# Minibinder designs against a polymer-forming cytoskeletal protein

The target was a polymer-forming cytoskeletal protein from Pseudomonadota.

Target sequence: MLGNRSKTNPVATPAETTSLIAGGTQIRGDVTFNGRLHVDGSVEGALLGEGDNAVLTLSNSARIKGEITAPHVVINGEVNGDVTATQRLELAAGARVEGNVYYKVMEMSAGAQINGKIVHRAEPPRQLAAPGGAGEGADEFALSGAAST

Starting binder sequence: SPSIRRYRFPYEEGVYFDLIEDKSKGRLRIEYENKNPNHPDDGELPPEAMRALRAFMRERAAQ

Computed backbone of the complex, before any changes:
Amino acid sequence: MLGNRSKTNPVATPAETTSLIAGGTQIRGDVTFNGRLHVDGSVEGALLGEGDNAVLTLSNSARIKGEITAPHVVINGEVNGDVTATQRLELAAGARVEGNVYYKVMEMSAGAQINGKIVHRAEPPRQLAAPGGAGEGADEFALSGAAST
Amino acid sequence: SPSIRRYRFPYEEGVYFDLIEDKSKGRLRIEYENKNPNHPDDGELPPEAMRALRAFMRERAAQ
């Protein structure tokens, strides 16, 4: 009998762990989380969701000044900074983003606003440079991008 | 179908941005399709697609 009673059976660390930054709370500094983070308050700093299942949810009262990076991001509040959602980004009607948005899949509800670029990225880069595709970093080729591959 | 509409914006050969409008829910999904294995996976939403996005947001706000 290998692992008798064992916490190893539940491979999934419970994703029901939720952290809350309540309304009226202000954080100055970087916040790193895994699991779910729900923000009603203010953060001045970077928000980093670690792990494939991290979920950041910003309510309509949330105010973020800084960068956001997480796999799943749901915004219904104010962000002054860039947002990187490596898996999914959802902008609800109250969302106001001043900065660039990097996404894999995104949805917007009518009323949401983005002042910045909207840039698709399929996945975070692997740890390695392109093995044979080196030509893309082409020099003057970038100057006449339409004229080439 | 009746409430779902897809607008496809070509970016390069085999590479597309799709705006998928759900009029019944007032939502817009933005998808990227890359069937060209030699193309980088990064792409900025092109101006034509950005104009369509903003037109959608303005139209729903007026309703």

All structures and binding outcomes described here were predicted by computer rather than measured.

Design 1. Swapping binder arginine 27 to phenylalanine, tyrosine 32 to serine and glutamate 44 to tyrosine sent predicted binding far below that of the starting design. On the binder's third strand, Arg27 had formed a salt bridge with target Glu107, and Tyr32 had rested against target His120. On its fourth, Glu44 had met target Lys117 and Val119. The variant could not be placed reliably, and no single swap could be blamed.

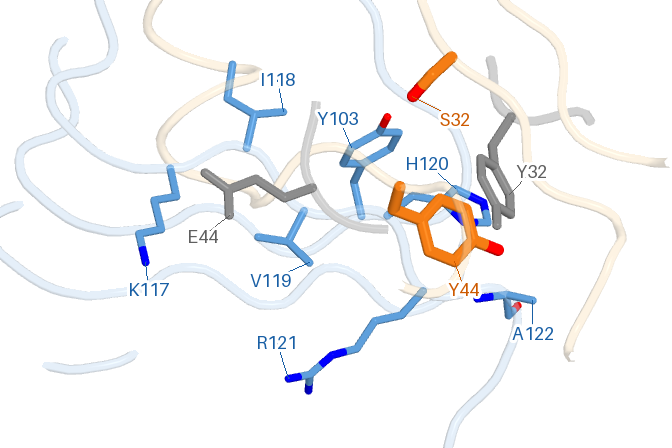
Glutamate 44 to tyrosine and tyrosine 32 to serine, overlaid on the earlier pose, with old side chains gray, new ones orange and target residues, including Lys117, Val119 and His120, blue. Dashes in these pictures mark polar contacts in a single prediction; a bond that most other predictions lack is treated as absent in the text.

Design 2. Changing binder aspartate 41 to threonine, aspartate 42 to leucine and glutamate 44 to aspartate reduced predicted binding relative to the start. Loop residue Asp41 had hydrogen-bonded through its backbone to target His120, while Asp42 had paired with target Arg121. No dependable pose emerged, but leucine cannot form that salt bridge, which may have contributed.

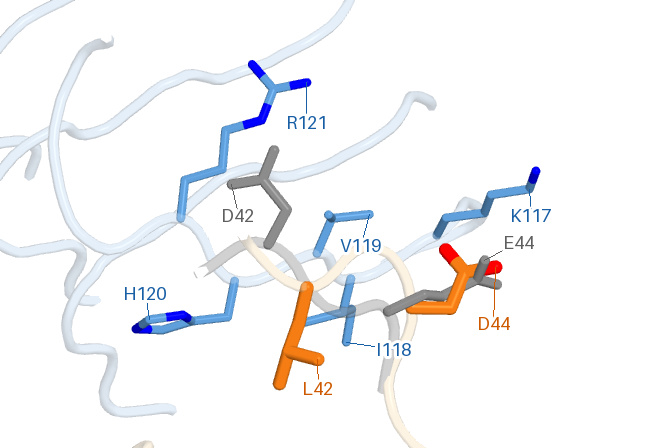
Aspartate 42 to leucine and glutamate 44 to aspartate, overlaid on the earlier pose beside target Lys117 through Arg121.

Design 3. With phenylalanine 17 to tyrosine and glycine 43 to leucine, the binder underperformed the start in modelled binding. Phe17, on the second strand, had only grazed target Tyr103 and His120, and Gly43 had shared a backbone hydrogen bond with that histidine. A bulky leucine might have disturbed this strand pairing, though the variant's placement was uncertain.

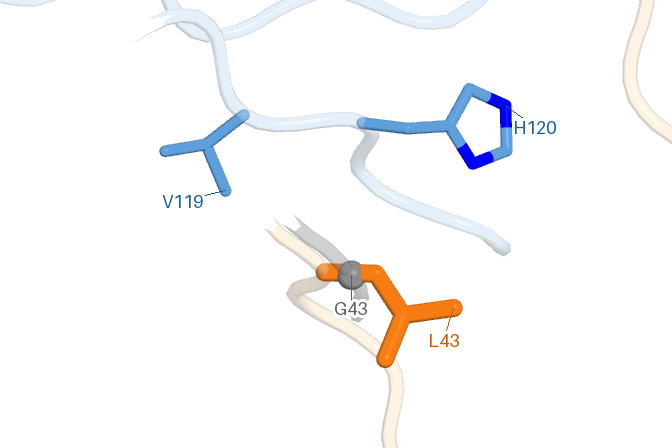
Glycine 43 to leucine, with target Val119 and His120.

Design 4. Predicted binding was impaired when binder arginine 27 went to histidine and arginine 29 to glutamine. Both third-strand arginines had formed salt bridges with target Glu107. His27 hydrogen-bonded to it and Gln29 still touched it, suggesting that largely neutral polar groups were poor substitutes for positive charge. In the binder's helix, Met57 also moved from target Ser109 and Ala110 to Ala112 and Gln113.

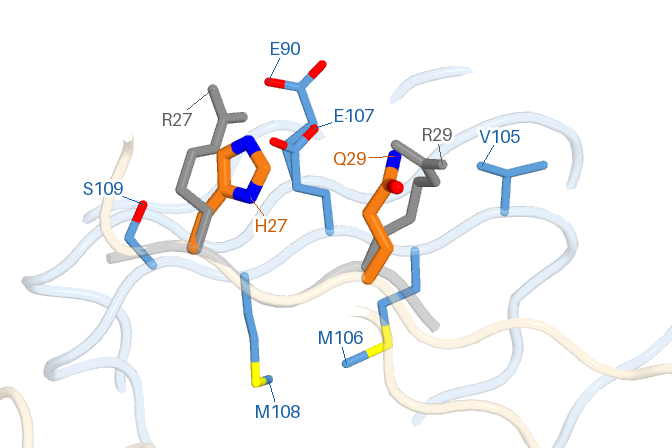
Arginine 27 to histidine and arginine 29 to glutamine, around target Glu107 and Ser109.

Design 5. After binder arginine 27 went to phenylalanine, leucine 28 to methionine and arginine 29 to leucine, computed affinity was lower. Leu28 had made a backbone hydrogen bond with target Met108, which methionine could in principle keep. Losing both positive partners of target Glu107 seemed the likelier cause, but there was no trustworthy structure to confirm it.

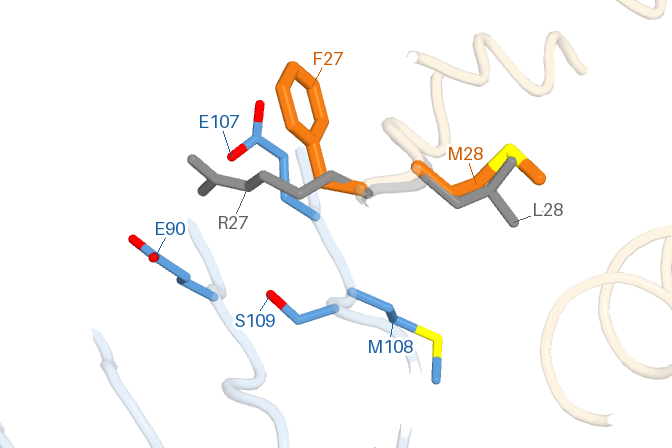
Arginine 27 to phenylalanine and leucine 28 to methionine, overlaid on the earlier pose near target Glu107, Met108 and Ser109.

Design 6. Swapping binder tyrosine 32 to histidine and aspartate 42 to serine left the predicted interaction essentially unaffected. His32 stayed against target His120 and added a hydrogen bond to target Tyr103. Ser42 touched target Arg121 without the salt bridge, while binder Glu44 gained one with target Lys117. Gains and losses may have cancelled, and neither swap was kept.

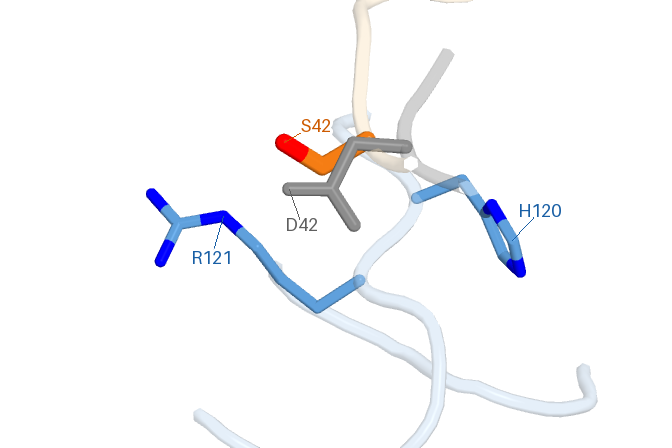
Aspartate 42 to serine, with target His120 and Arg121.

Design 7. With binder proline 2 to glycine, lysine 25 to threonine and tyrosine 32 to tryptophan, predicted binding stayed about level. Loop positions 2 and 25 had no lasting target contact before or after. Trp32 leaned on target His120 as tyrosine had, so its larger ring found no new partner. The start remained the best design so far.

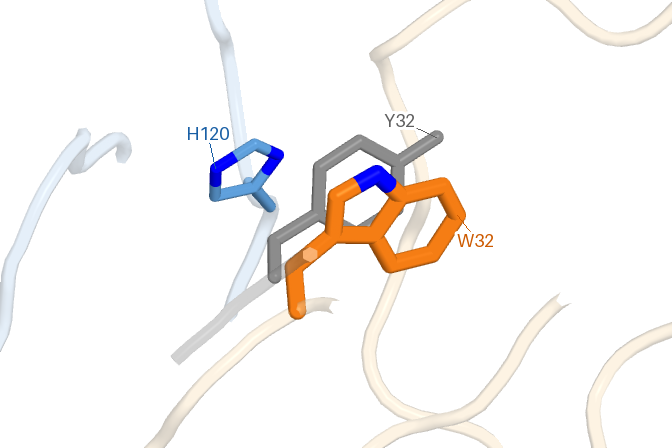
Tyrosine 32 to tryptophan, with target His120.

Design 8. Changing binder phenylalanine 17 to leucine and leucine 28 to lysine sharply reduced predicted binding. Phe17 had been marginal to the interface, whereas Leu28 had paired its backbone with target Met108. Placing a charge near that nonpolar methionine was a plausible cost, though the complex was too uncertain to show it.

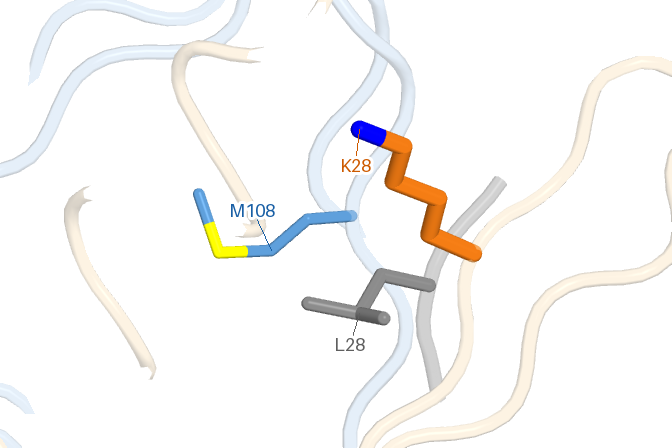
Leucine 28 to lysine, overlaid on the earlier pose beside target Met108.

Design 9. The binder carrying arginine 27 to tyrosine, aspartate 41 to tyrosine and leucine 45 to phenylalanine fell far short of the start in modelled binding. Leu45, in the loop after the fourth strand, had nestled against target Ile118 and bonded to its backbone. Aromatic rings now replaced that leucine, a charged partner of target Glu107 and a neighbor of target Ala122. Their effects could not be separated, and no convincing pose resulted.

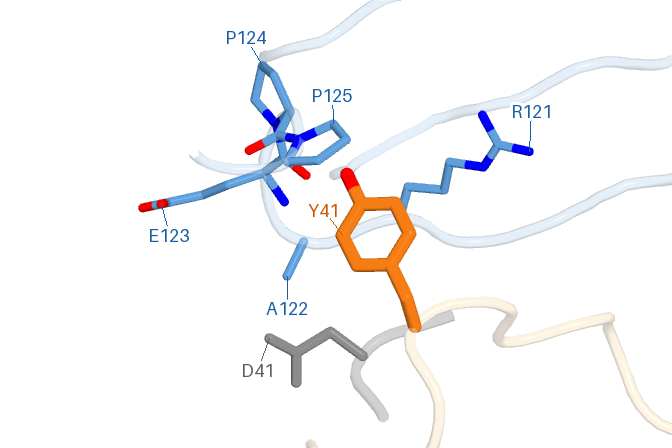
Aspartate 41 to tyrosine, overlaid on the earlier pose near target Arg121 through Pro125.

Design 10. Predicted binding was weakened by swapping binder tyrosine 32 to histidine and leucine 45 to aspartate. The new contacts were uncertain, but His32 had been tolerated beside target His120 in design 6. Suspicion therefore fell on Asp45, whose short, charged side chain would be a poor match for target Ile118.

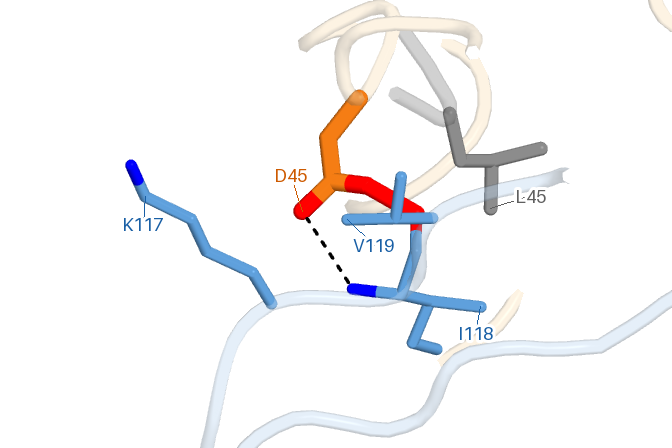
Leucine 45 to aspartate, with target Lys117, Ile118 and Val119.

Design 11. After binder proline 40 went to aspartate, aspartate 42 to asparagine and leucine 53 to phenylalanine, expected affinity was lower. Pro40, in a loop, had made no persistent contact. Asparagine removed the charge facing target Arg121, and phenylalanine enlarged a helix residue that had fitted against target Met108. Without a reliable pose, the cause stayed open.

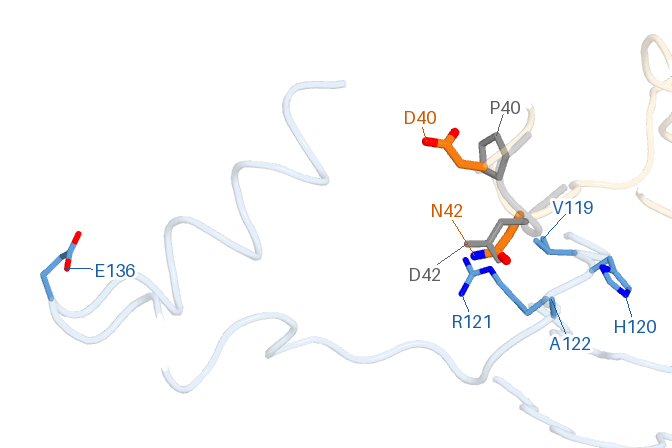
Aspartate 42 to asparagine and proline 40 to aspartate, with target Val119 through Ala122 and Glu136.

Design 12. With binder arginine 27 to glutamate and leucine 45 to glutamine, the interaction was predicted to be less favorable. No firm placement was found, but Glu27 would probably repel target Glu107, and polar Gln45 would suit target Ile118 less well than leucine had. The start was still the best design so far.

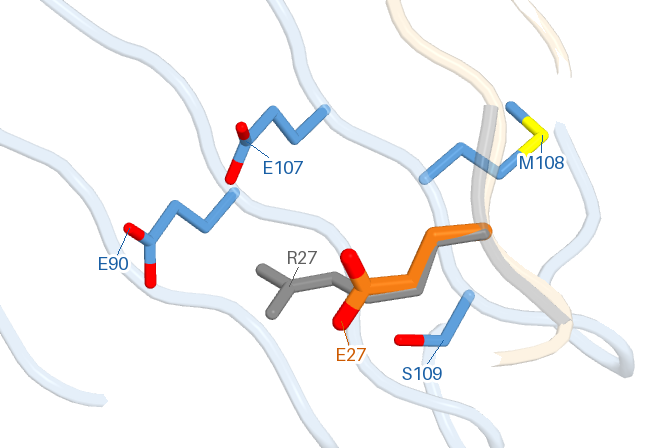
Arginine 27 to glutamate, with target Glu90, Glu107 and Ser109.

Design 13. With binder aspartate 42 to glutamate and methionine 50 to arginine, predicted binding went up. The longer Glu42 kept the salt bridge to target Arg121. In the helix, Arg50 retained methionine's contact with target Ile118 and added hydrogen bonds to the target backbone at Ile114 and Gly116. Arginine's nonpolar stem and hydrogen-donating tip seemed suited to this double role, though neither swap was tested alone. Both were carried forward.

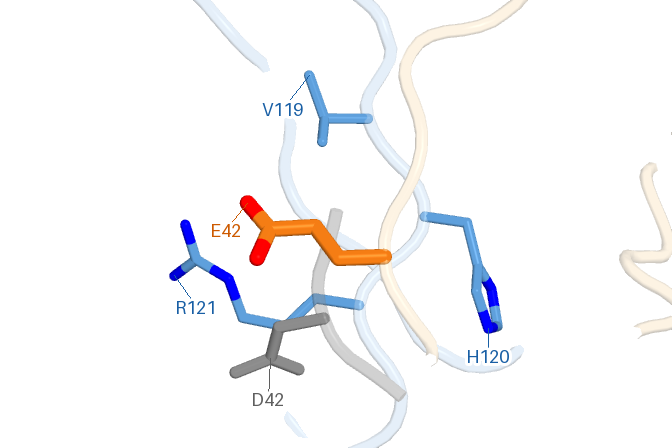
Aspartate 42 to glutamate, with target Val119, His120 and Arg121.

Design 14. Changing binder tyrosine 32 to arginine and arginine 50 to methionine greatly reduced predicted binding relative to design 13. Methionine could not supply the hydrogen bonds to target Ile114 and Gly116, and Arg32 put a charge where a ring had met target His120. Either could have mattered, and the variant had no well-defined pose.

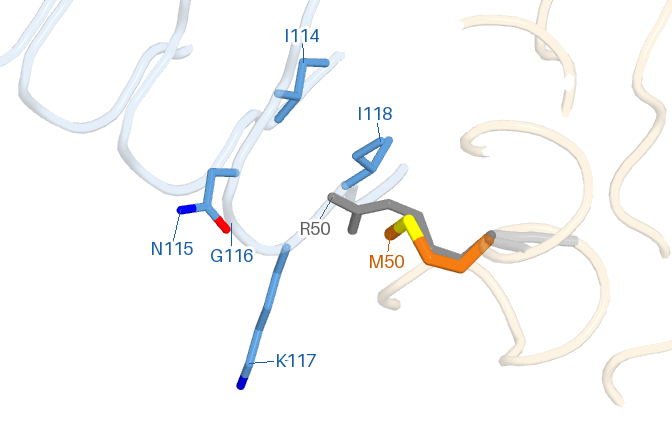
Arginine 50 to methionine, overlaid on the earlier pose near target Ile114, Gly116 and Ile118.

Design 15. The binder with aspartate 41 to tryptophan and alanine 61 to tyrosine underperformed design 13 in computed binding. Trp41 kept the backbone bond to target Ala122 and spread across target Arg121, Pro124 and Pro125. Near the binder's end, Tyr61 pressed on target Ala110, which alanine had only brushed. However, binder Arg50 lost its hold on target Ile114 and Ile118, perhaps outweighing the added contacts.

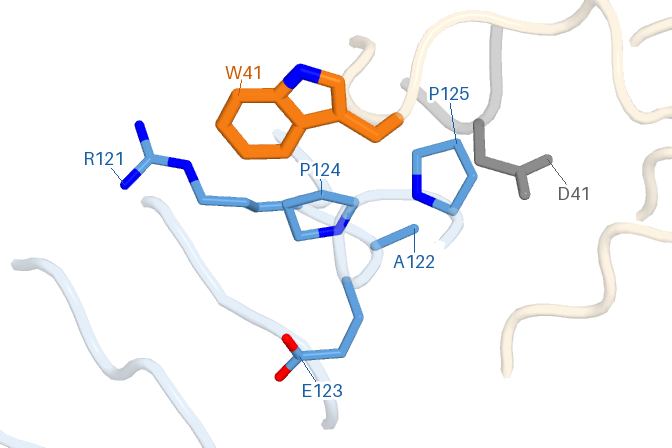
Aspartate 41 to tryptophan, with target Arg121 through Pro125.

Design 16. Predicted binding was improved over design 13 by swapping binder arginine 5 to glutamate, isoleucine 30 to phenylalanine and tyrosine 32 to leucine. On the third strand, Phe30 kept isoleucine's contacts with target Tyr103 and Met106, including the backbone bond to the latter, and also reached target Met108. Leu32 still met target His120, and first-strand position 5 remained without steady contact. Fuller nonpolar packing was a plausible explanation, although no swap was isolated. All three were kept.

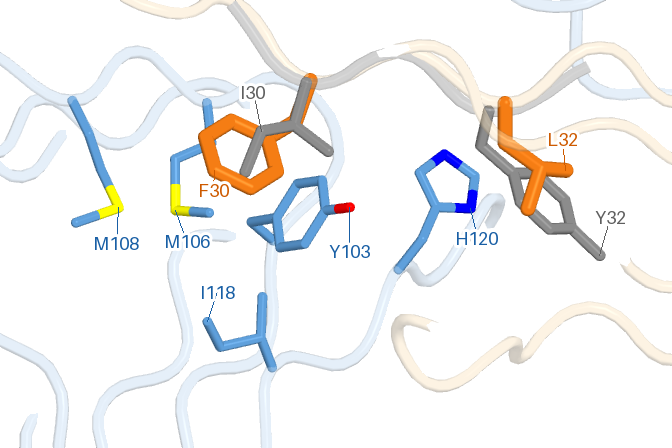
Isoleucine 30 to phenylalanine and tyrosine 32 to leucine, with the old binder overlaid on the new pose near target Tyr103, Met106, Met108 and His120.

Design 17. After binder glycine 26 went to asparagine and glycine 43 to serine, predicted affinity was higher than for design 16. The two positions kept their backbone bonds, to target Ala110 and His120 respectively, and Asn26 also lay against that alanine. Replacing flexible glycines may have steadied the third and fourth strands. This became the best design so far.

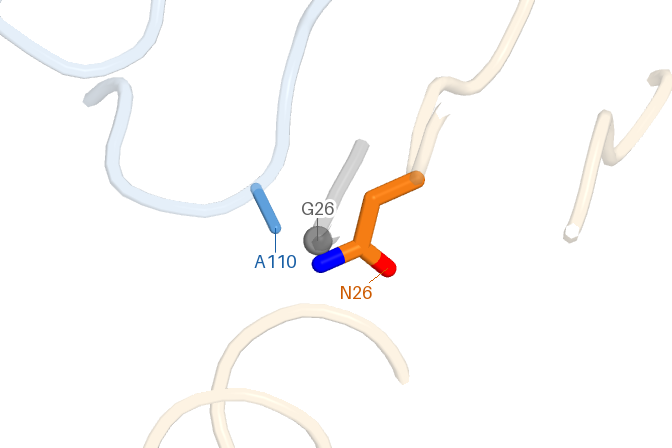
Glycine 26 to asparagine, with target Ala110.

Design 18. With binder glutamate 42 to tyrosine and arginine 50 to histidine, the modelled interaction was strongly disfavored. Tyr42 still touched target Val119 and Arg121 but lost the salt bridge. The shorter His50 only skimmed target Gly116 and Ile118, without arginine's hydrogen bonds, and the binder shifted position. Losing these polar anchors probably explained the drop, and design 17 stood.

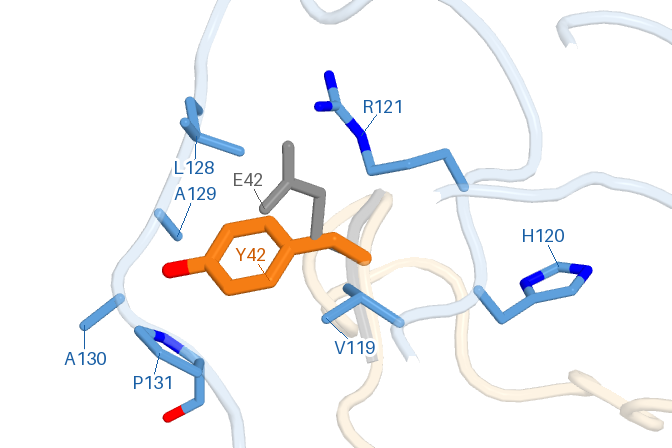
Glutamate 42 to tyrosine, with the old binder overlaid on the new pose near target Val119, His120 and Arg121.

Design 19. With binder isoleucine 4 to methionine and phenylalanine 17 to leucine, predicted binding rose above that of design 17, and both swaps were kept. The contacts did not explain why: first-strand position 4 had no stable target contact either way, and Leu17 only grazed target Tyr103, against which Phe17 had by then settled. The result did point to Lys28 as the likelier problem in design 8, albeit in a different background.

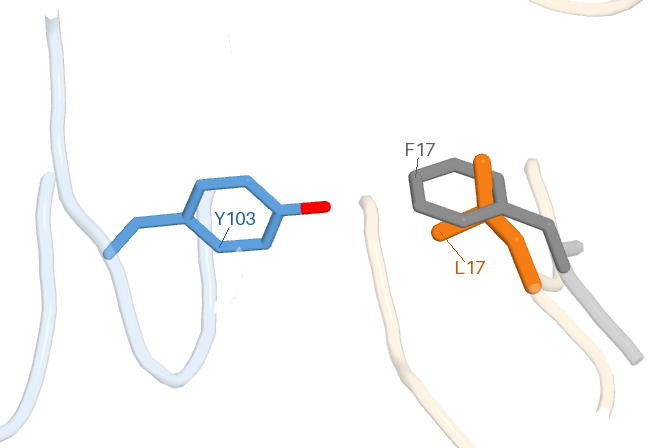
Phenylalanine 17 to leucine, with target Tyr103.

Design 19 was the best overall, combining the swaps of designs 13, 16, 17 and 19. Its predicted binding was far better than the start's, and its interface was modelled with confidence.

Final binder sequence: SPSMERYRFPYEEGVYLDLIEDKSKNRLRFELENKNPNHPDESELPPEARRALRAFMRERAAQ

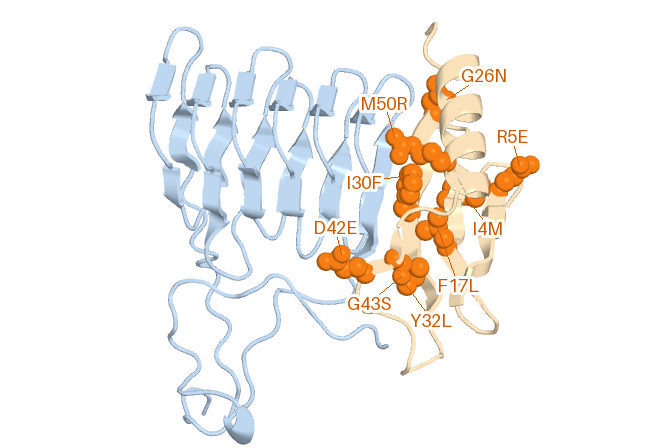
The whole final complex, with the target pale blue, the binder pale orange and side chains that differ from the start as orange spheres.

The predictions favored a binder that paired its backbone with two stretches of the target. Binder positions 26, 28 and 30 bonded to target Ala110, Met108 and Met106, while positions 43 and 45 bonded to target His120 and Ile118. Asparagine at 26 and serine at 43, taken together, were preferred to glycines.

Around that framework, they favored nonpolar side chains: binder Phe30 against target Tyr103, Met106 and Met108, binder Leu53 and Met57 against that same Met108, and binder Leu45 against target Ile118. Binder position 32, beside target His120, accepted leucine or an aromatic ring. The preferred charges were arginines at binder positions 27 and 29 near target Glu107, glutamate at 42 facing target Arg121, and arginine at 50 reaching the target backbone at Ile114 and Gly116.

The predictions argued against removing those arginines, putting charged or polar residues at binder positions 28 or 45, or adding bulk at 41 or a large side chain at 43. Because every design combined swaps, these position-by-position preferences remained inferences.